The target was a DUF736 domain-containing protein.

Target sequence: MAQIGTFTVKNGTYTGTIRTMTINVKAQLVPNKDKGSDGAPHFRLYAGGAELGAAWRQDSKDGETPYLAVRLDDPSFAAPVRAAFFENENEGTGVLVWNRPKAG

Starting nanobody, numbered sequentially rather than by an antibody scheme: QLQLVESGGGLVQPGGSLRLSCEASGFTFDTLFSYWYRQAPGKQRELVAFIVGSGGTEYADSVKGRFTISRDNAKNTVYLQMNSLRPEDTAIYYCAKDVVVRKTLEDYWGKGTPVTVSS

Predicted structure:
Amino acid sequence: MAQIGTFTVKNGTYTGTIRTMTINVKAQLVPNKDKGSDGAPHFRLYAGGAELGAAWRQDSKDGETPYLAVRLDDPSFAAPVRAAFFENENEGTGVLVWNRPKAG
Amino acid sequence: QLQLVESGGGLVQPGGSLRLSCEASGFTFDTLFSYWYRQAPGKQRELVAFIVGSGGTEYADSVKGRFTISRDNAKNTVYLQMNSLRPEDTAIYYCAKDVVVRKTLEDYWGKGTPVTVSS
């Protein structure tokens, strides 16, 4: 498990940094206010104006704290990156967590 | 034990349809993503489609408009409806899930179901 990003929220937008050995960018999770369809992402993720990915709130069981399911993709990636975004509402922060796929 | 079991694969003519099912058992953790992947002989495994817990979906460009991912949470089952099948869709199809365990992300995979599209 690796924490690959840290973010703070202002006005519904998370701003932060994604940092790995090969990625080091400022990034934003921006609310997707145009809900054109039921499956649309709740957030889009940008780095320097380029869309790097999208995020969806988890459709969790009743009473569970929602997580964001995050997908990142870029021509420089060998495969799309899947991650979870854990919010800390008390601090107005969030962390992006990745784990190596077993690729069975 | 956590298990994903795919079914519904088989031999089908070009232009035909198949519906794959992925039944999950033993999962007590939240699922963030459910996926269908495929792997043709001699090729790398590729993403076909995913569905998130909130119902959002994405598809590989090669299957968009022909394949539909869906789920039935009451049955713990994810489906892949495959229409207008082509010989290039021939592969072993794998179901996968990303789940949250103790603030970590873990993935689980089925053993695969073969699909052959041939005359």
């Amino acid at each position: 498990m690796a924490q690959i990003g840290t973010f703070t929220v202002k006005n519904g937008t998370y701003t932060g940094t994604i940092r790995t050995m090969t990625i080091n960018v400022k990034a934003q999770l921006v609310p997707n206010k145009d809900k054109g369809s039921d499956g649309a992402p709740h957030f889009r993720l940008y780095a320097g104006g380029a869309e790097l990915g999208a995020a969806w709130r988890q459709d969790s069981k009743d009473g569970e704290t929602p997580y964001l399911a995050v997908r990142l993709d870029d021509p420089s990636f060998a495969a799309p990156v899947r991650a979870a975004f854990f919010e800390n509402e008390n601090e107005g922060t969030g962390v992006l967590v990745w784990n190596r796929p077993k690729a069975g | 034990q956590l298990q994903l079991v795919e079914s519904g694969g088989g031999l089908v003519q070009p232009g035909g349809s198949l519906r794959l099912s992925c039944e999950a058992s033993g999962f007590t953790f939240d699922t963030l993503f459910s996926y269908w992947y495929r792997q043709a002989p001699g090729k790398q495994r590729e993403l076909v489609a995913f569905i998130v817990g909130s119902g959002g979906t994405e598809y590989a460009d090669s299957v968009k408009g022909r394949f539909t991912i869906s789920r039935d949470n009451a049955k713990n089952t994810v489906y892949l409806q495959m229409n207008s099948l082509r010989p290039e869709d021939t592969a072993i199809y794998y179901c996968a899930k990303d789940v949250v365990v103790r603030k970590t992300l873990e993935d689980y995979w089925g053993k695969g179901t073969p699909v052959t599209v041939s005359s």

All structures and binding effects here were predicted from computed models, not measured.

The first step was V52M in the binder, and the predicted verdict on binding was much worse. Val52, in CDR2, had rested against the target's Trp56. The variant could not be placed reliably, so it is only an inference that the longer methionine did not fit there. The starting design remained the incumbent.

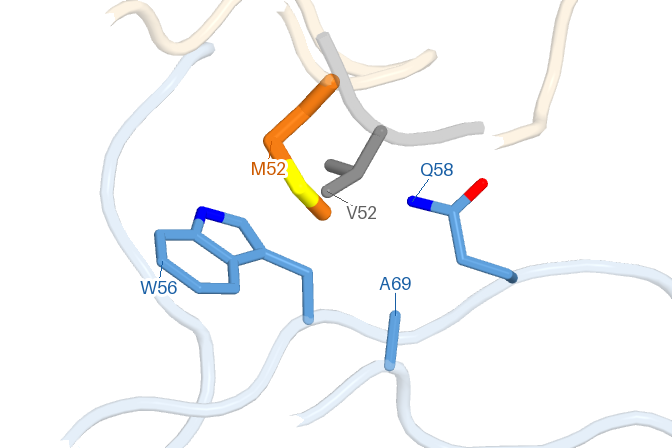
V52M near target Trp56, Gln58 and Ala69, with the old side chain gray, the new one orange and target residues blue. In every panel, a dashed line is a polar contact in that particular model; the text counts only contacts that most of the models share.

Given F50R, G53L and D107G together, the binder was expected to bind far worse. In CDR2, Phe50 had lain against target Trp56 and Arg71, while Gly53 grazed Gln58 and Asp59. In CDR3, Asp107 had held target Pro101 and Lys102. No dependable pose emerged. An arginine facing Arg71 could have been repelled, but the step did not separate the three substitutions.

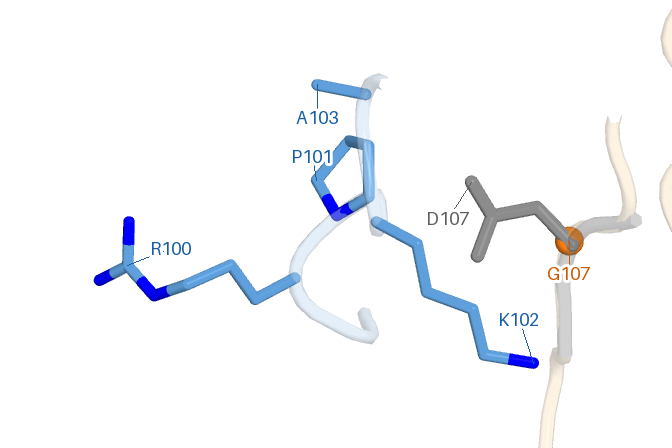
D107G beside target residues Arg100 to Ala103, with the variant laid onto the earlier pose.

Carrying L105Y, the binder was greatly improved in predicted binding and became the incumbent. Leu105, in CDR3, had touched target Ala83 and hydrogen bonded to Asn99 through its own backbone. Tyrosine kept those contacts, spread across target Ala84, Val97, Trp98 and Asn99, and bonded to the backbone of Arg82 and Asn99. The ring probably helped by covering more of this largely nonpolar patch.

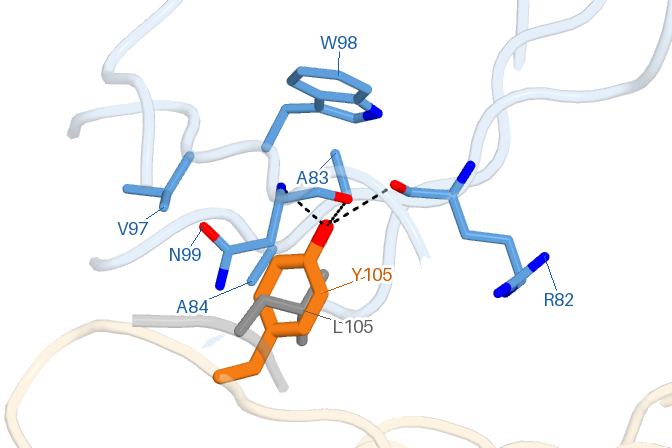
L105Y among target Arg82, Ala83, Ala84, Val97, Trp98 and Asn99.

Introducing Y35Q gave tighter modelled binding, and it was carried forward alongside Tyr105. This CDR1 residue leaned on target Arg82 and hydrogen bonded to it both before and after, so the contacts did not explain the gain. A smaller, more flexible amide may simply have met the arginine more comfortably.

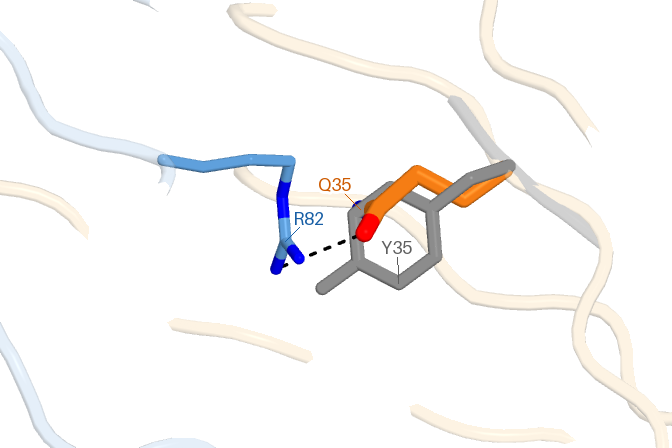
Y35Q next to target Arg82.

The model said Y105R weakened the interface, so tyrosine stayed. Arginine preserved the bonds to target Asn99 but gave up Ala84, Val97 and Trp98. It also put a positive charge close to the target's Arg82, and repulsion likely added to the cost.

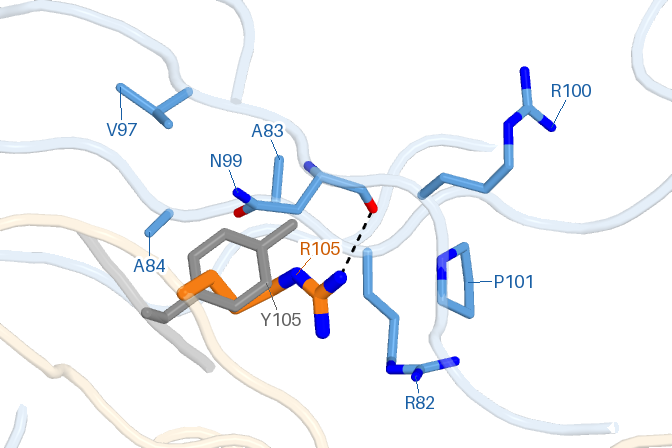
Y105R with target Arg82, Ala83, Ala84, Val97 and Asn99.

For R102E, T104N and Y105F, all in CDR3, the computed verdict was about level, and the incumbent stood. Binder Arg102 had no consistent partner, and glutamate only brushed target Phe86. Asn104 kept threonine's hydrogen bond to target Asn99 and added contact with Met1. Phe105 covered the same patch as tyrosine without its side-chain hydrogen bonds. That suggested the hydroxyl was dispensable, although the other substitutions could have masked a loss.

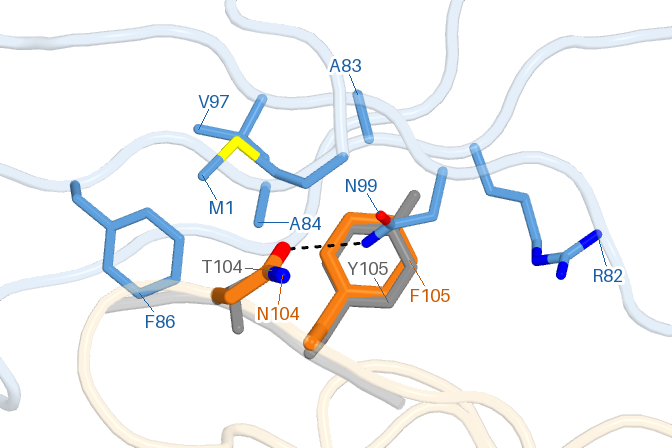
Y105F and T104N near target Met1, Arg82, Ala84, Phe86, Val97 and Asn99.

With Q35S, G56N and Y105H, the binder was predicted to bind much worse. The short Ser35 scarcely reached target Arg82, and His105 lost tyrosine's packing, retaining only its backbone bond to target Asn99. Asn56, in CDR2, did settle against target Gly39 and Trp56 and bond to the backbone of Ala40. The losses plausibly outweighed that gain, though no single substitution could be blamed.

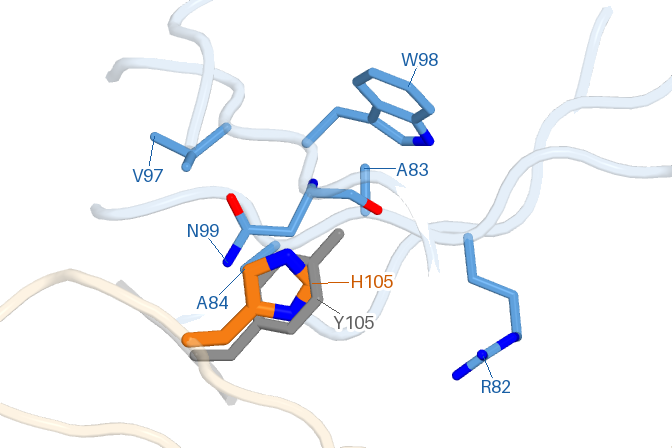
Y105H beside target residues Arg82 to Ala84 and Val97 to Asn99.

A variant carrying L32V, K103Y and T104Y was badly impaired in modelled binding relative to the incumbent. Leu32, in CDR1, had nestled against target Tyr67, Ala69 and Ala84, and the shorter valine no longer reached Ala84. In CDR3, Tyr103 met target Phe86, while Tyr104 traded the hydrogen bond to Asn99 for contact with Met1. Binder Tyr105 also lost its hold on target Val97 and the Arg82 backbone, so the added rings may have disturbed the loop.

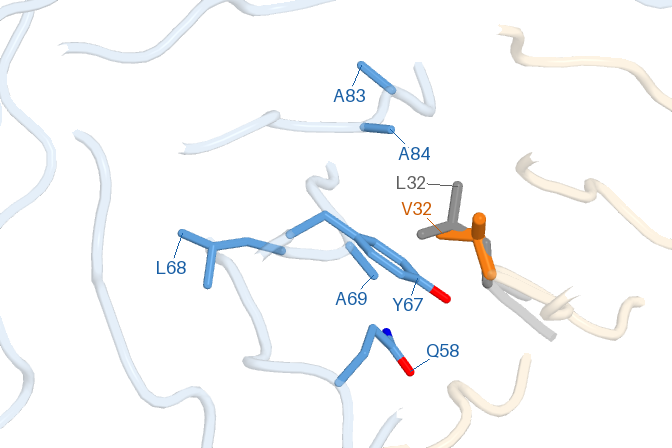
L32V among target Gln58, Tyr67, Ala69 and Ala84.

Introducing D30S left predicted binding essentially steady, and it was not kept. Asp30, in CDR1, had bonded to target Tyr67 and the Lys61 backbone, but sat near the like-charged Asp62. Serine removed that charge, kept the Lys61 bond and bonded to target Glu64 in place of Tyr67. The gains and losses seemed to cancel.

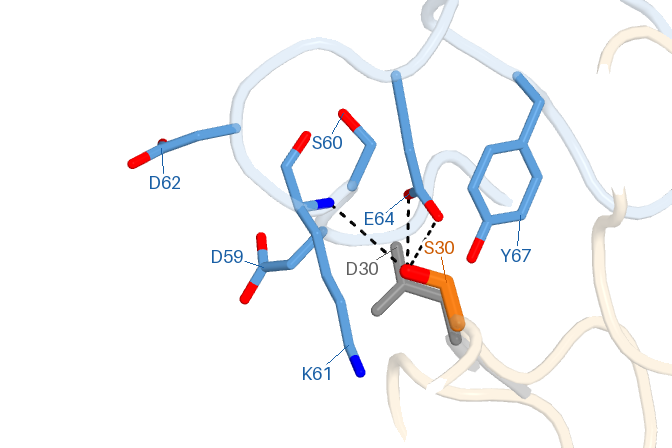
D30S near target residues Asp59 to Asp62, Glu64 and Tyr67.

According to the model, L32I weakened the interface. Isoleucine touched the same target residues as leucine: Tyr67, Ala69 and Ala84. The losses appeared in CDR3, where Thr104 let go of target Asn99, and Tyr105 of Val97 and the Arg82 backbone. Branching closer to the main chain may have nudged the neighbouring loop, a reminder that isomers need not be interchangeable.

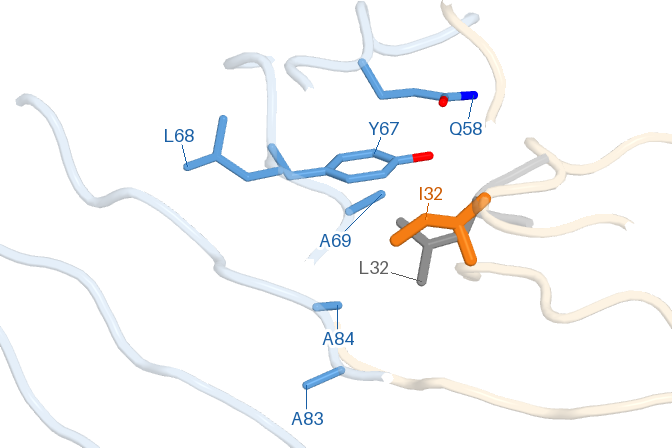
L32I with target Tyr67, Leu68, Ala69, Ala83 and Ala84.

On F33N, the predicted verdict was far worse binding. Phe33, in CDR1, had lain across target Ala69, Val70 and Arg82. Asparagine engaged target Gln58 instead, and the whole binder shifted, with its Asp30 losing contacts to target Lys61 and Tyr67. New contacts formed elsewhere but apparently could not replace the ring as an anchor.

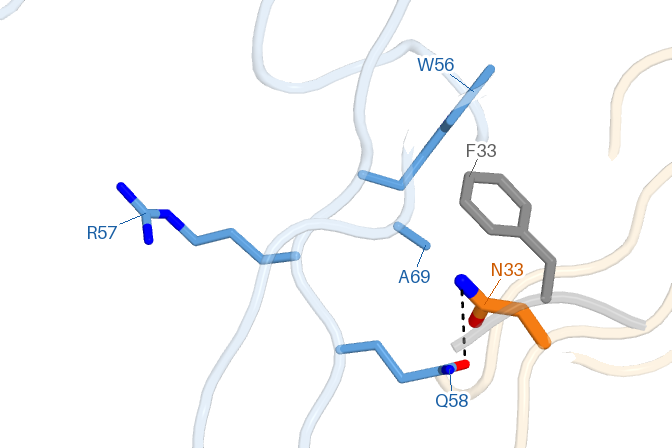
F33N near target Trp56, Arg57, Gln58 and Ala69, with the old binder laid onto the new pose.

Given L32I, T57V and D107Y, the binder was expected to bind much more weakly. Ile32 exchanged target Ala84 for Gln58, and position 57 in CDR2 lost a faint contact with Gly39. Tyr107 lay along target Asn99 to Pro101 and bonded to the Asn99 backbone, but surrendered aspartate's bonds to Lys102. L32I alone had cost less, which implicated the added substitutions, more plausibly the one at 107.

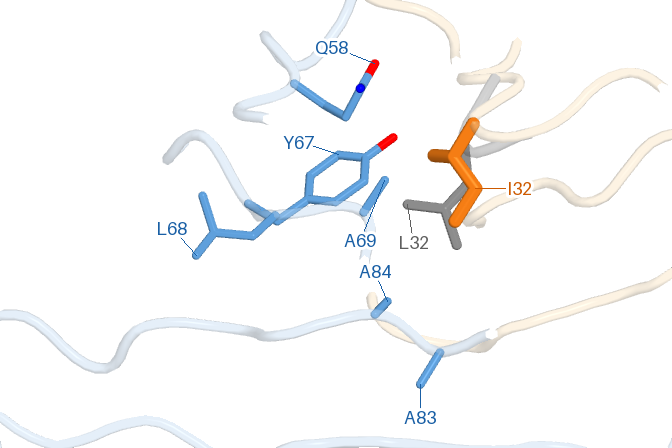
L32I beside target Gln58, Tyr67, Ala69 and Ala84.

Carrying F33D, the binder fell far below the incumbent in computed binding. Aspartate formed a salt bridge with target Arg71 but abandoned the ring's contacts with Ala69, Val70 and Arg82. As with asparagine, a small polar group appeared to be a poor replacement for a broad hydrophobic surface, even with a complementary charge nearby.

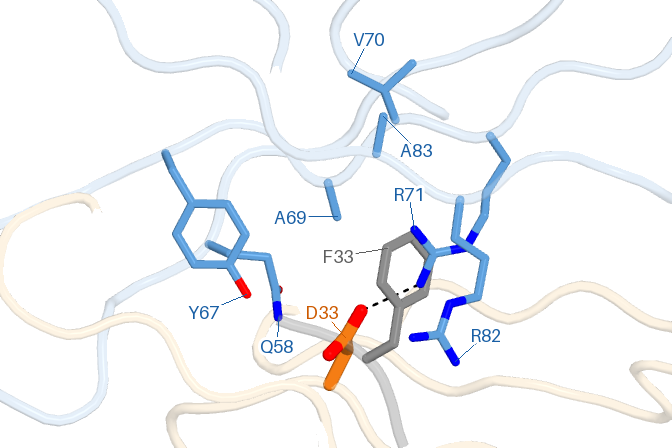
F33D among target Ala69, Val70, Arg71 and Arg82.

Introducing D107Q produced looser predicted binding. Glutamine kept the hydrogen bonds to target Lys102 but no longer fitted closely against it or Pro101, and binder framework residue Arg45 lost its bond to the Lys102 backbone. The short, negative aspartate probably suited the target's basic tail better.

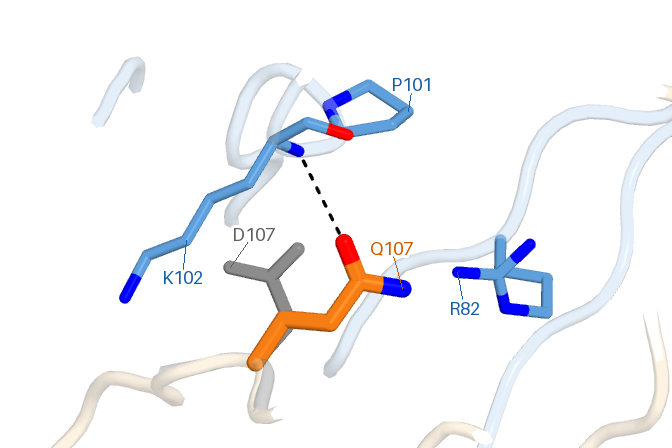
D107Q near target Arg82, Pro101 and Lys102.

The model indicated that E58Y weakened the interface. Binder Glu58, in CDR2, had rested on target Trp56 and formed a salt bridge with Arg71. Tyrosine lost both and met Pro80 instead, which apparently did not make up for giving up the polar link to the arginine.

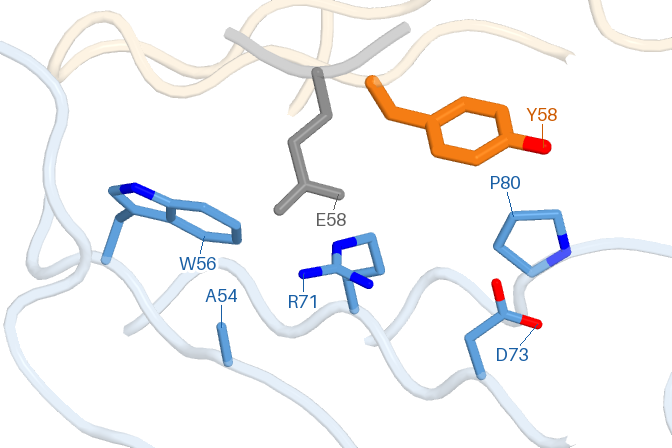
E58Y with target Trp56, Arg71, Asp73 and Pro80.

For E58T, T104G and Y105L together, the verdict was improved predicted binding, and this variant became the incumbent. Thr58 hydrogen bonded to target Arg71 while touching both it and Pro80. Gly104 gave up the bond to target Asn99, and Leu105 kept only Ala84 from tyrosine's patch. Elsewhere, binder Leu32, Phe33 and Leu47 gained contact with target Gln58, Ala83 and Pro80 respectively, while binder Phe50 left Trp56. Because this reversed the earlier successful L105Y, the best residue at 105 may depend on its neighbours, or the other substitutions may have paid for its loss. None was tested alone on this background.

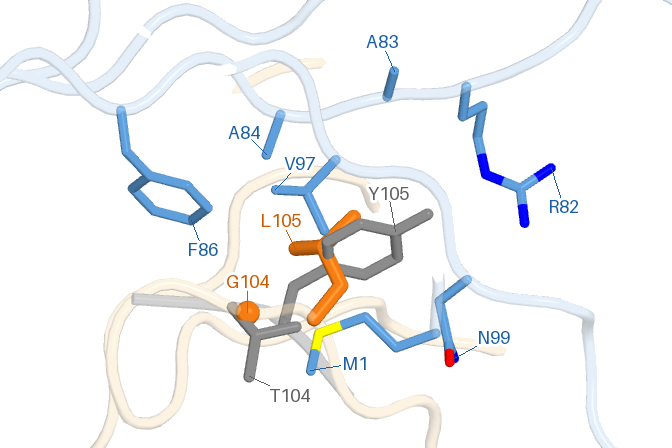
Y105L and T104G near target Met1, Ala83, Ala84, Phe86, Val97 and Asn99.

That design was the best overall. It differed from the start by Y35Q, E58T and T104G, had a confidently modelled interface, and was predicted to bind far better than the starting nanobody.

Final sequence: QLQLVESGGGLVQPGGSLRLSCEASGFTFDTLFSQWYRQAPGKQRELVAFIVGSGGTTYADSVKGRFTISRDNAKNTVYLQMNSLRPEDTAIYYCAKDVVVRKGLEDYWGKGTPVTVSS

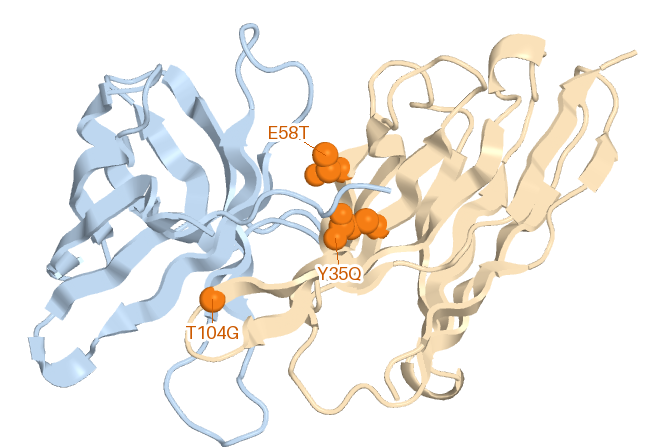
The final complex, with the target pale blue, the binder pale orange and side chains that differ from the start as orange spheres.

Taken together, the predictions favored a hydrophobic CDR1 centre on the target's strands, with binder Leu32 against Tyr67, Ala69 and Ala84, and the Phe33 ring against Ala69 and Arg82. Around it they favored polar partners for the target's arginines: binder Gln35, supported by the unvaried Tyr37 and Asp98, for Arg82, and a residue at binder position 58 able to bond to Arg71. They also favored keeping the compact Val52 beside target Trp56, and Asp107 against target Pro101 and Lys102. Binder position 105 did best with a sizeable uncharged residue, either tyrosine or leucine in the company of Thr58 and Gly104, with phenylalanine tolerated in one combination. Position 30 accepted aspartate or serine.

The binder changes they disfavored were small polar residues at 33, beta branching at 32, methionine at 52, tyrosine at 58, arginine at 105 and replacement of Asp107. An added salt bridge or aromatic contact was no guarantee of better predicted binding when it came at the expense of existing packing.